# Designing a nanobody against the transcriptional regulator CmtR

The target was CmtR, an HTH-type transcriptional regulator from Actinomycetes: MVKCETREDALARLGKALADPTRCRILVGLVDGISYPAQLAEHLGLTRSNVSNHLSCLRGCGLVVATYEGRQVHYALADEHLARALSELVKVVLAVDTTQPCLNEVGAST

The starting binder was a nanobody (VHH): QVQLQESGGGLVQPGGSLRLSCAASGSIGSIDSAGWYRQAPGKQREPVAISGLLGTIYYAEPVKGRFTISRDNAQNKVYLQMNSLKPEDTAVYYCWLRVDLRTRGSWGQGTQVTVSS

Predicted starting complex, target first:
């Protein structure tokens, strides 16, 4: 069953997916055209199962699509706007002060 | 519409070198990602080298240190320098490039590389 979602909810879902550094490395690989789990794992120095688990998560979140090509599975970003947005996001330069807290944890008060 | 023409394949002895070239023509804007795939007899086509939109250079493990991908974006050409060739490199080599993030890209017709004594 597909859940009706506001644009703000969809954006938050994307943010949760991007909060994992390994998923970010996989997504960048997909933007670059490295579209198969074996080649992603080889390139990133990850296990095949680790990459496949992250790709399954990304697929469940609607961020990637899988196409079966015999024994191989091709992965692509699900939407052209997502692919374009990711290609621009990696160019963003942030002046981060790592000595300061960033983002409060939900419910993390004393 | 993008058309790809590979050249530079052929027969070479083990330890030899070949340089593959791919010329792109047709409705080309800018190339975002380019690469080379290969298909050996009885096997699926696999990526060999990719020069990605975001600056990633990927090489398949069997070819690392022996193959070098390069691009000439001004002339819409992609190259694969293949050194220290081995019999297991025998395959049809396909040029691949993507000019639009909306597509899965285009392949050429392929060029045969045969490494044997």
């Amino acid at each position: 069953m597909v859940k009706c979602e506001t644009r703000e909810d969809a954006l938050a879902r994307l943010g949760k997916a991007l909060a994992d550094p390994t998923r970010c490395r996989i997504l960048v690989g997909l933007v670059d055209g490295i579209s198969y789990p074996a080649q992603l794992a080889e390139h990133l120095g990850l296990t095949r199962s680790n990459v496949s688990n992250h790709l399954s998560c990304l697929r469940g979140c609607g961020l990637v699509v899988a196409t079966y090509e015999g024994r191989q599975v091709h992965y692509a970003l699900a939407d052209e706007h997502l692919a374009r947005a990711l290609s621009e996001l990696v160019k963003v330069v942030l002046a981060v002060d790592t000595t300061q807290p960033c983002l409060n944890e939900v419910g993390a008060s004393t | 519409q993008v058309q790809l023409q590979e050249s530079g394949g052929g027969l070479v002895q083990p330890g030899g070198s070949l340089r593959l070239s791919c010329a792109a023509s047709g409705s080309i804007g800018s190339i975002d990602s380019a690469g080379w795939y290969r298909q050996a007899p009885g096997k699926q086509r696999e990526p060999v080298a990719i020069s990605g939109l975001l600056g990633t250079i990927y090489y398949a493990e069997p070819v690392k240190g022996r193959f070098t991908i390069s691009r000439d974006n001004a002339q819409n050409k992609v190259y694969l320098q293949m050194n220290s060739l081995k019999p297991e490199d025998t395959a049809v080599y396909y040029c691949w490039l993507r000019v639009d993030l909306r597509t899965r890209g285009s392949w050429g017709q392929g060029t045969q590389v045969t490494v044997s004594s």

Residues are numbered sequentially along each chain, not by an antibody scheme. All structures and binding effects described here were computed, not measured.

The site centred on target residues V31 to Y36, running from the end of a helix into a loop. In the starting model, binder S33 in CDR1 and L53, L54 and T56 in CDR2 hydrogen-bonded to target D32. Binder I50 lay against target I34, and binder Y58 reached the helix carrying target Q39, E42 and H43. CDR3 met target V31, E69, H74, E80 and A83.

Each variant was made from the best design at that point, called the parent, and compared with it.

## 1. L53I

The binder was changed by L53I, with no net effect on predicted binding. The starting design remained the parent.

This CDR2 residue hydrogen-bonded to target D32 through its backbone, and isoleucine did the same. A main-chain bond can survive a change of side chain, which probably explains the tolerance. Binder T56 gained a backbone bond to target D32, without evident benefit.

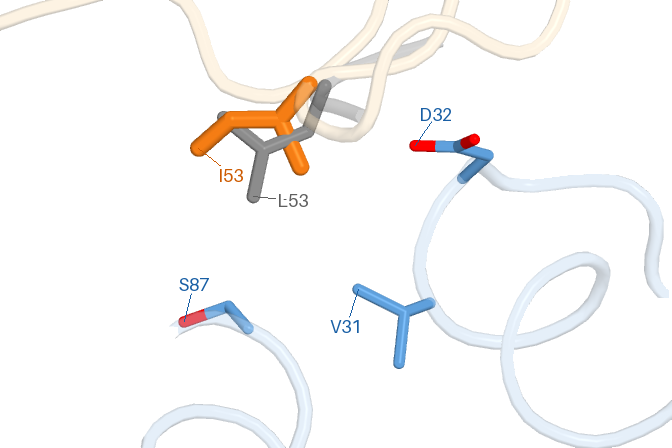
L53I near target V31, D32 and S87, with the old side chain in gray, the new one in orange and target residues in blue. In every panel, a dashed line is a polar contact in that particular model; a bond that most other predictions lack is treated as absent in the text.

## 2. T56S

The CDR2 mutation T56S seemed to help binding in the predictions, and this variant became the parent.

Threonine had hydrogen-bonded to target D32 and rested against target D32 and H43. Serine, which keeps the hydroxyl but lacks the methyl group, retained both interactions with D32 and gave up H43. Binder Q44 also lost its packing against target R71. A smaller residue may have fitted more easily, but these lost contacts do not themselves explain a gain.

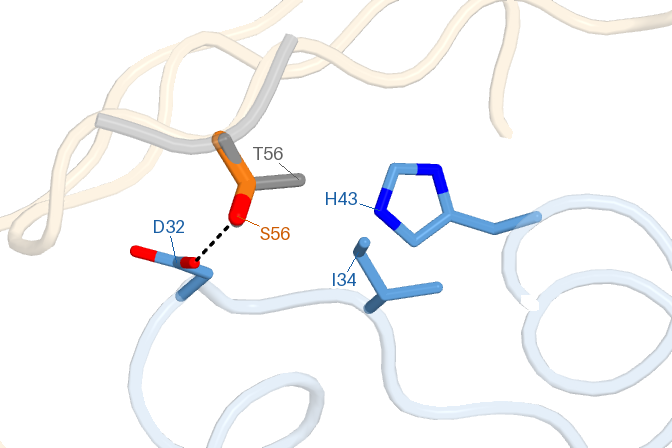
T56S beside target D32, I34 and H43.

## 3. D32S

In models of the complex, the variant with D32S in the binder's CDR1 bound more favorably than the parent. It was carried forward, together with T56S.

Neither side chain at binder position 32 made a lasting contact with the target. The changes appeared in CDR3: W96 settled against target G33, R98 hydrogen-bonded to the backbone of target L30, and L101 met target V31. The effect was presumably indirect, perhaps through loop positioning or the removal of a negative charge from a binder facing several acidic residues.

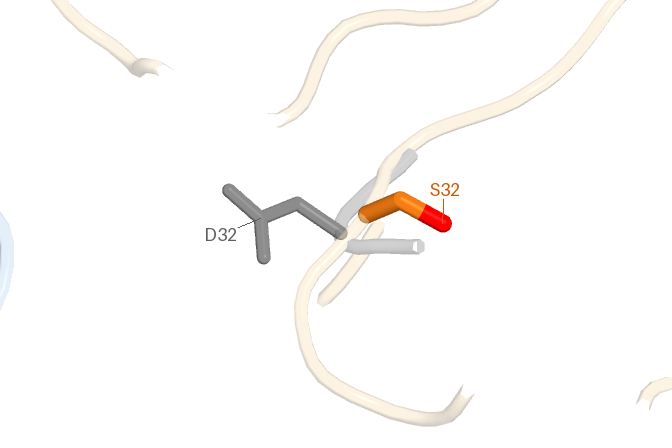
D32S in the binder, with no target residue near enough to be drawn.

## 4. L53R, Y58S and R104Q

For L53R, Y58S and R104Q together, predicted binding was sharply down. The parent was kept.

The variant could not be placed reliably on the target, leaving only the old contacts to interpret. Binder Y58 had packed against target I34, Q39 and H43 and hydrogen-bonded to target E42, a span too long for serine. Binder R104 had formed a salt bridge with target E69, which neutral glutamine cannot do. L53R also put a charge near target V31. Any of these could have contributed.

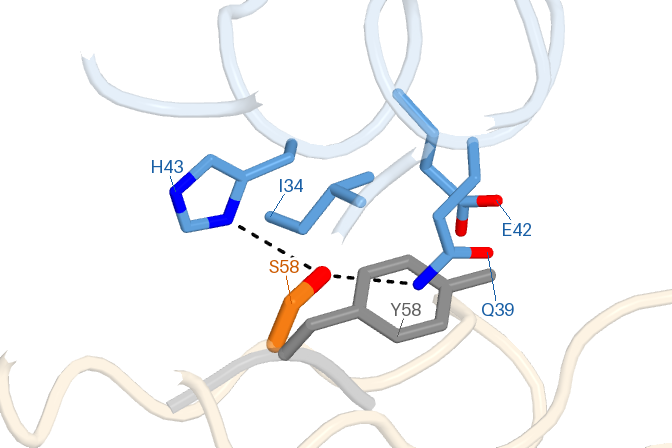
Y58S among target I34, Q39, E42 and H43.

## 5. L53F, D100S and R102S

Compared with the parent, L53F, D100S and R102S produced roughly equivalent predicted binding, and the set was not adopted.

Binder F53 kept the backbone bond to target D32, added a bond between the two main chains, and laid its ring against target V31 and S87. In CDR3, R102 had leaned on target D79 and E80, whereas S102 hydrogen-bonded to E80, as did the backbone of binder L101. Binder S100 only grazed that glutamate, and framework Q44 gained packing against target R71 and Q72.

Losses may have offset these gains: binder W96 left target G33, and binder L101 left target V31 and L77.

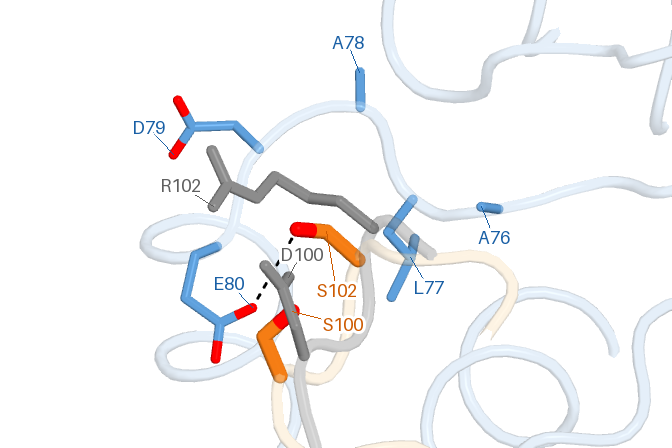
R102S and D100S beside target A76 to E80.

## 6. R102S

The binder was changed by R102S alone, and predicted binding was impaired. The parent stayed.

Arginine's packing against target D79 and E80 gave way to a glancing contact with E80, without the serine's hydrogen bonds seen in variant 5. Binder L101 lost target V31 and L77, and binder R104 lost its packing against target E69. Gains elsewhere, including a backbone bond from binder D100 to target R84, apparently did not compensate. What serine did at 102 thus seemed to depend on the accompanying mutations.

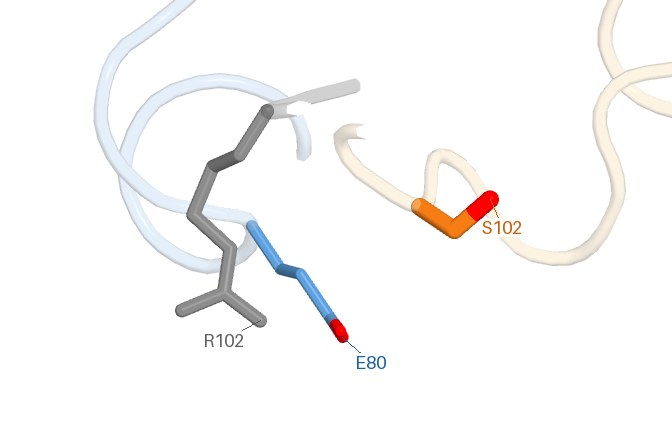
R102S near target E80, with the parent superimposed on the variant's pose.

## 7. D100S

On its own, D100S seemed to hurt modelled binding, and it was set aside.

Binder D100 had no persistent target contact, while serine hydrogen-bonded to target E80. Replacing an acid with a hydrogen-bond donor near a glutamate looks attractive, but neighbouring binder L101 lost its packing against target L77. That loss may have mattered, although the contacts give no firm explanation.

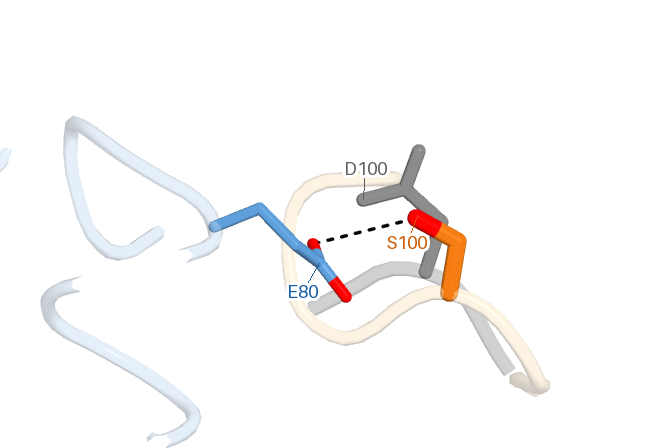
D100S beside target E80.

## 8. Y58D

In the calculations, the Y58D variant bound far less favorably than the parent and was discarded.

No dependable arrangement of the complex emerged. Aspartate has no ring to cover target I34, Q39 and H43, and it would put a negative charge near target E42, the tyrosine's former hydrogen-bond partner. This single mutation pointed directly to binder position 58, though it could not separate lost packing from charge repulsion.

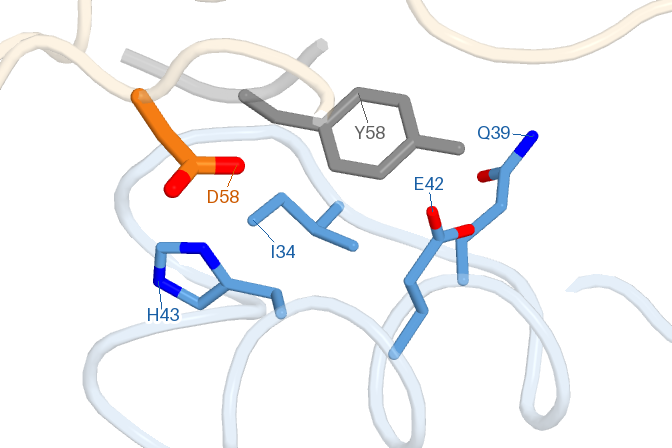
Y58D with target I34, Q39, E42 and H43.

## 9. S33G, L53I and L54S

The prediction for S33G, L53I and L54S was that binding fell steeply. None was carried forward.

The model gave no trustworthy binding geometry. In the parent, binder S33 had hydrogen-bonded to the backbone of target D32, and binder L54 had packed against target V31, D32 and V90. Glycine removes the hydroxyl at 33, and serine removes the hydrophobic bulk at 54. Since L53I had been neutral earlier, these two were the likelier causes, but neither was tested alone.

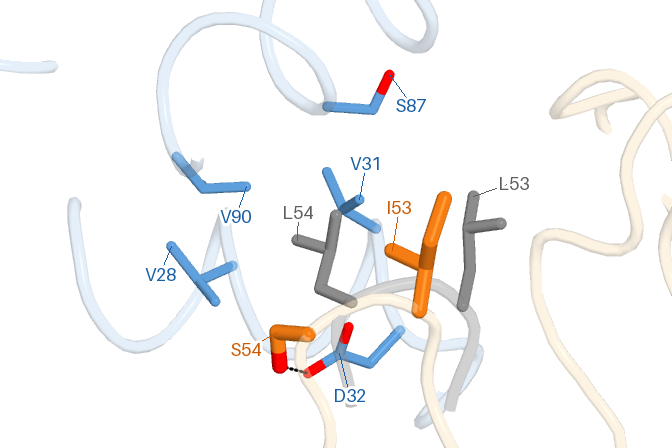
L54S and L53I near target V28, V31, D32, S87 and V90.

## 10. I50K

Relative to the parent, I50K produced much looser predicted binding, so isoleucine was retained.

Binder I50, in CDR2, had made a hydrophobic contact with target I34. With lysine, the nanobody's placement became uncertain. A plausible reason is that a charged amine would have to shed water against a nonpolar side chain, which is costly even on a target with acidic residues nearby.

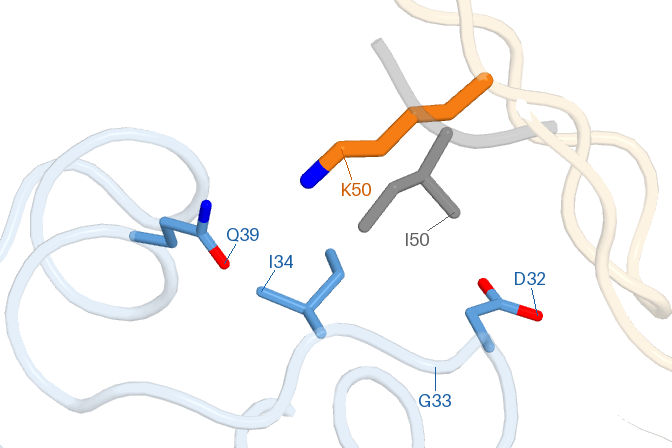
I50K facing target D32, G33, I34 and Q39.

## 11. G52E

The binder was changed by G52E, and a large impairment of computed binding followed. The parent was unchanged.

This CDR2 glycine had only brushed target D32. Glutamate packed against and hydrogen-bonded to target H43, but brought its negative charge close to that of target D32. The nanobody shifted: binder S33 traded its bond to the backbone of target D32 for one to the side chain, and binder Y37 bonded to the backbone of target D32 and G33. Binder L54 lost target V31, and binder Q44 lost its bond to the backbone of target E69. Repulsion and added bulk probably outweighed the new bonds.

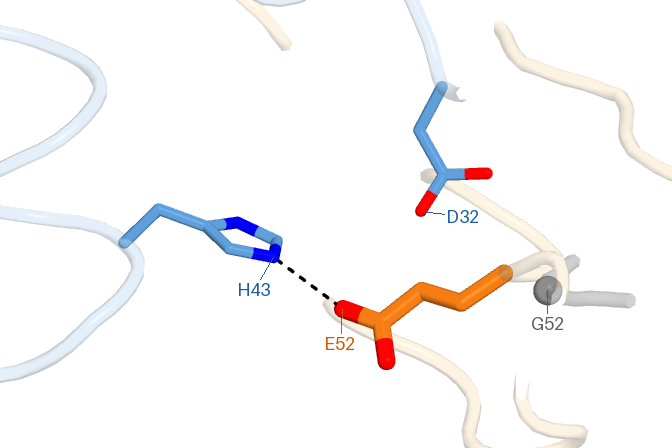
G52E near target D32 and H43, with the parent superimposed on the variant's pose.

## 12. S56T

The reversion S56T seemed neutral for predicted binding, and serine stayed in the parent.

Both residues hydrogen-bonded to and packed against target D32, although binder E61 lost its packing against target E42. Serine's advantage in variant 2 was therefore not reproduced now that the binder carried D32S. The cautious reading is that either small hydroxyl side chain suited this position.

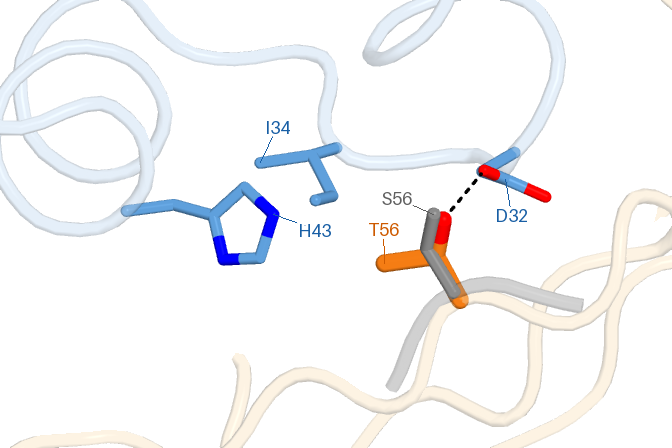
S56T beside target D32, I34 and H43.

## 13. S33T, S56Y and Y59H

When modelled with the target, the variant carrying S33T, S56Y and Y59H bound much less favorably than the parent. It was dropped.

Its contacts could not be assigned with confidence. Binder S33 and S56 had both bonded to target D32, while binder Y59 had scarcely reached target E42. Tyrosine at 56 keeps a hydroxyl but holds it much farther out, on a bulky ring. Crowding there is plausible, although the other mutations may have shared the blame.

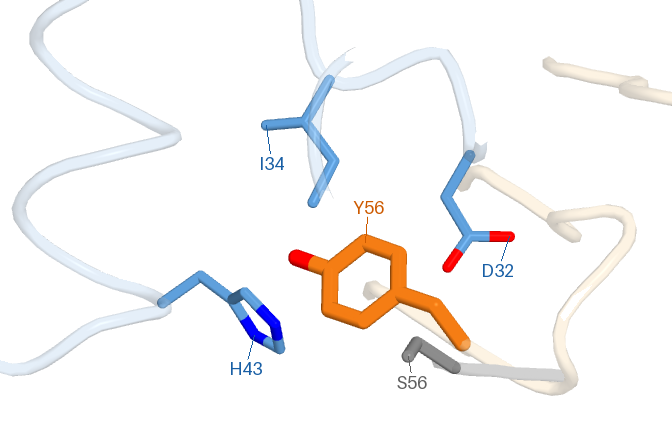
S56Y with target D32, I34 and H43.

## 14. S56F

For S56F, predicted binding was far down, and the parent was kept.

Again the calculation did not settle on a credible complex. Phenylalanine cannot make serine's side-chain hydrogen bond to target D32, and it needs much more room. Taken with the serine, threonine and tyrosine variants, this suggested that binder position 56 needed to be small and polar.

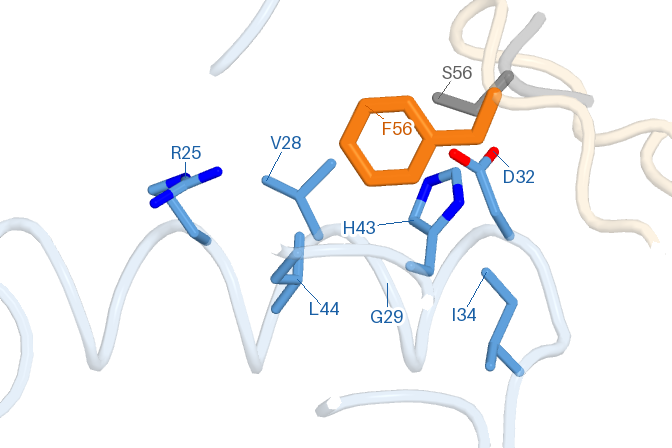
S56F among target residues including V28, D32, I34 and H43.

## 15. L53F, R102S and T103S

Compared with the parent, L53F, R102S and T103S produced tighter predicted binding. All three joined D32S and T56S in the new parent.

As in variant 5, binder F53 added packing against target V31 and S87 and a main-chain bond to target D32. Binder S102 replaced arginine's packing with backbone and side-chain hydrogen bonds to target E80. Binder L101 also bonded to E80 through its backbone, while losing target V31 and L77, and binder D100 came against E80 despite their like charges.

Binder T103 had lightly touched target H74 and A76, and S103 made no stable contact. Unlike variant 5, this variant preserved the packing of binder W96 against target G33. The smaller residue at 103 may have helped CDR3 settle, but the gain belonged to the combination.

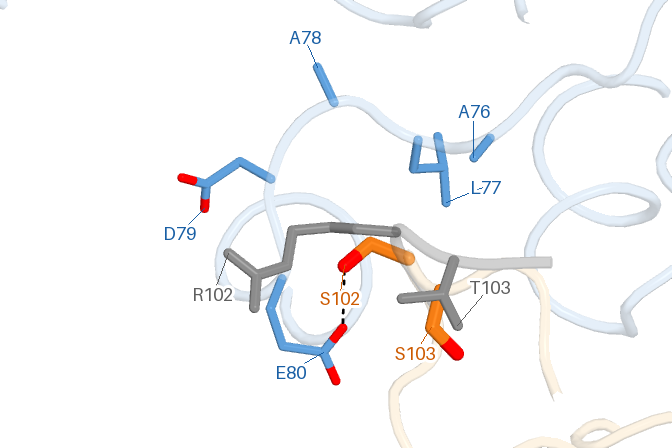
R102S and T103S alongside target A76 to E80.

## 16. I50V, S56L and R98N

The binder was changed by I50V, S56L and R98N, and predicted binding was severely impaired. The parent stood.

No reliable docking was obtained. Valine shortens the side chain that had covered target G33 and I34, and leucine removes the hydroxyl that had bonded to target D32. Asparagine is probably too short to replace binder R98 in bonding to the backbone of target L30 and V31. All three mutations affected contacts with one short target segment, and their costs could not be separated.

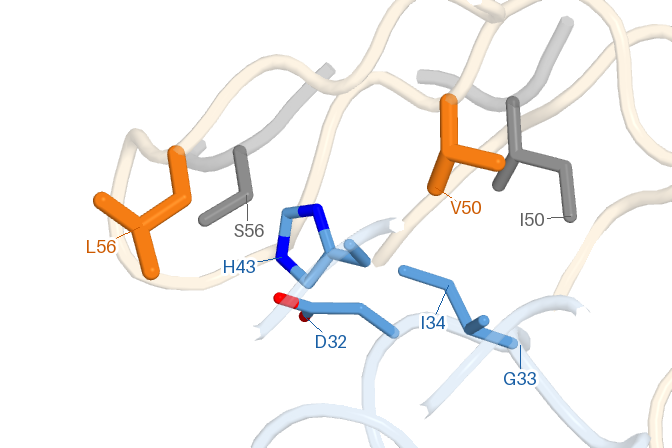
I50V and S56L around target D32, G33, I34 and H43.

## 17. Y58H, S102N and R104L

Together, Y58H, S102N and R104L seemed to hurt computed binding badly, and they were not kept.

Binder H58 still packed against target I34 and H43 and formed hydrogen bonds to target D32 and H43, but it lost target Q39 and E42. Binder N102 lay against target L77, D79 and E80 without serine's hydrogen bonds. Binder L104 touched target T67, H74 and A76 but gave up the salt bridge to target E69, which paired with framework R45 instead.

Binder S33, I50 and L54 also lost contacts with target D32, I34 and S87, respectively. The new interactions were apparently poor substitutes for the old ones.

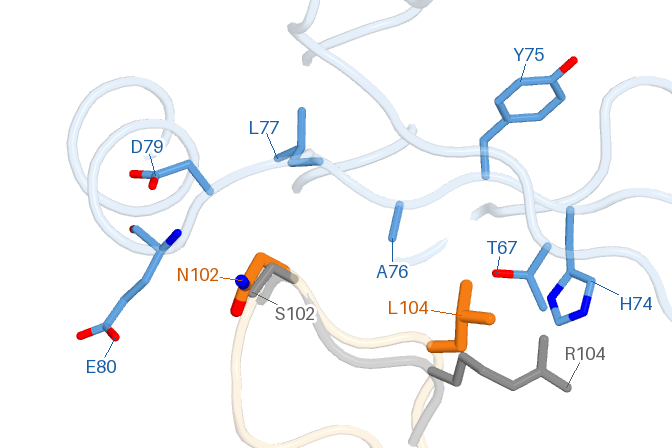
S102N and R104L near target residues including T67, H74, A76, L77, D79 and E80.

## 18. Y58H, R98L and R104L

In the predictions, the variant with Y58H, R98L and R104L bound far less favorably than the parent, which was retained.

Its position on the target was too uncertain to interpret. Leucine side chains can supply neither the hydrogen bonds from binder R98 to the backbone of target L30 and V31 nor the salt bridge from binder R104 to target E69. Y58H and R104L had now appeared in two large losses, but always together and with a third mutation.

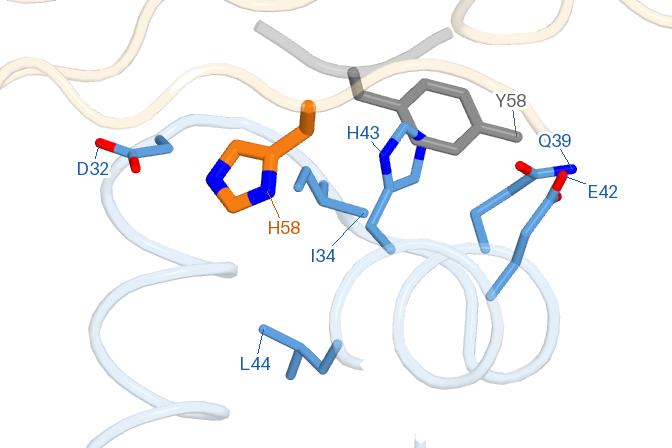
Y58H among target D32, I34, Q39, E42, H43 and L44.

## 19. D100S

With D100S made in the current parent, predicted binding was flat. Aspartate was kept.

Binder D100 had pressed against target E80, whereas serine hardly reached it. Relief of repulsion may have balanced the lost packing. The same mutation had been unfavorable in variant 7, so its effect depended on the background. This sequence also differed from variant 5 only by T103S, yet matched a better parent, indirectly suggesting a contribution from S103.

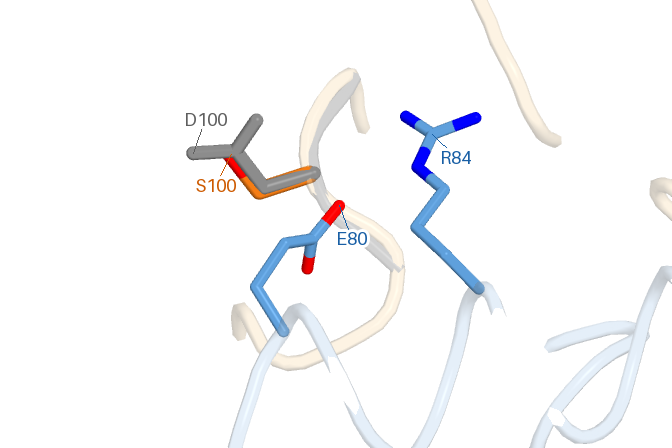
D100S near target E80 and R84.

## The resulting design and the target's preferences

The best design was variant 15, carrying D32S, L53F, T56S, R102S and T103S. Its predicted binding was far better than that of the starting nanobody, and its interface was modelled with confidence.

Its sequence was: QVQLQESGGGLVQPGGSLRLSCAASGSIGSISSAGWYRQAPGKQREPVAISGFLGSIYYAEPVKGRFTISRDNAQNKVYLQMNSLKPEDTAVYYCWLRVDLSSRGSWGQGTQVTVSS

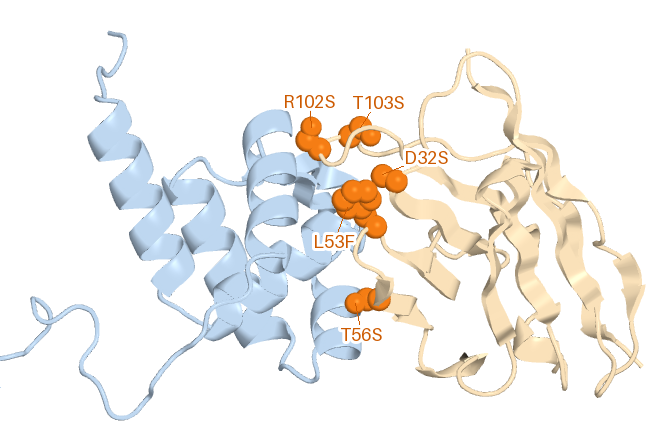
The whole final complex, with the target in pale blue, the binder in pale orange and side chains that differ from the start as orange spheres.

The predictions favored a close fit around target V31 to I34. On the binder, this meant hydrophobic side chains at 50 and 54, glycine at 52, serine or threonine at 56 to bond with target D32, and tyrosine at 58 to span target I34, Q39, E42 and H43. Single mutations supported the choices at 50, 52, 56 and 58. The case for binder L54, for S33 and R98 bonding to the target backbone, and for R104 pairing with target E69 rested on contacts and combined mutations.

The models also preferred serine to aspartate at binder position 32, outside the direct interface. Binder F53 against target V31 and S87, and binder S102 bonded to target E80, were favored as a set with S103, whereas R102S alone was unfavorable.

The changes to avoid, by these predictions, were lysine at binder position 50, acidic residues at 52 or 58, and bulky residues at 56. New hydrogen bonds did not rescue variants that disturbed the central CDR2 contacts.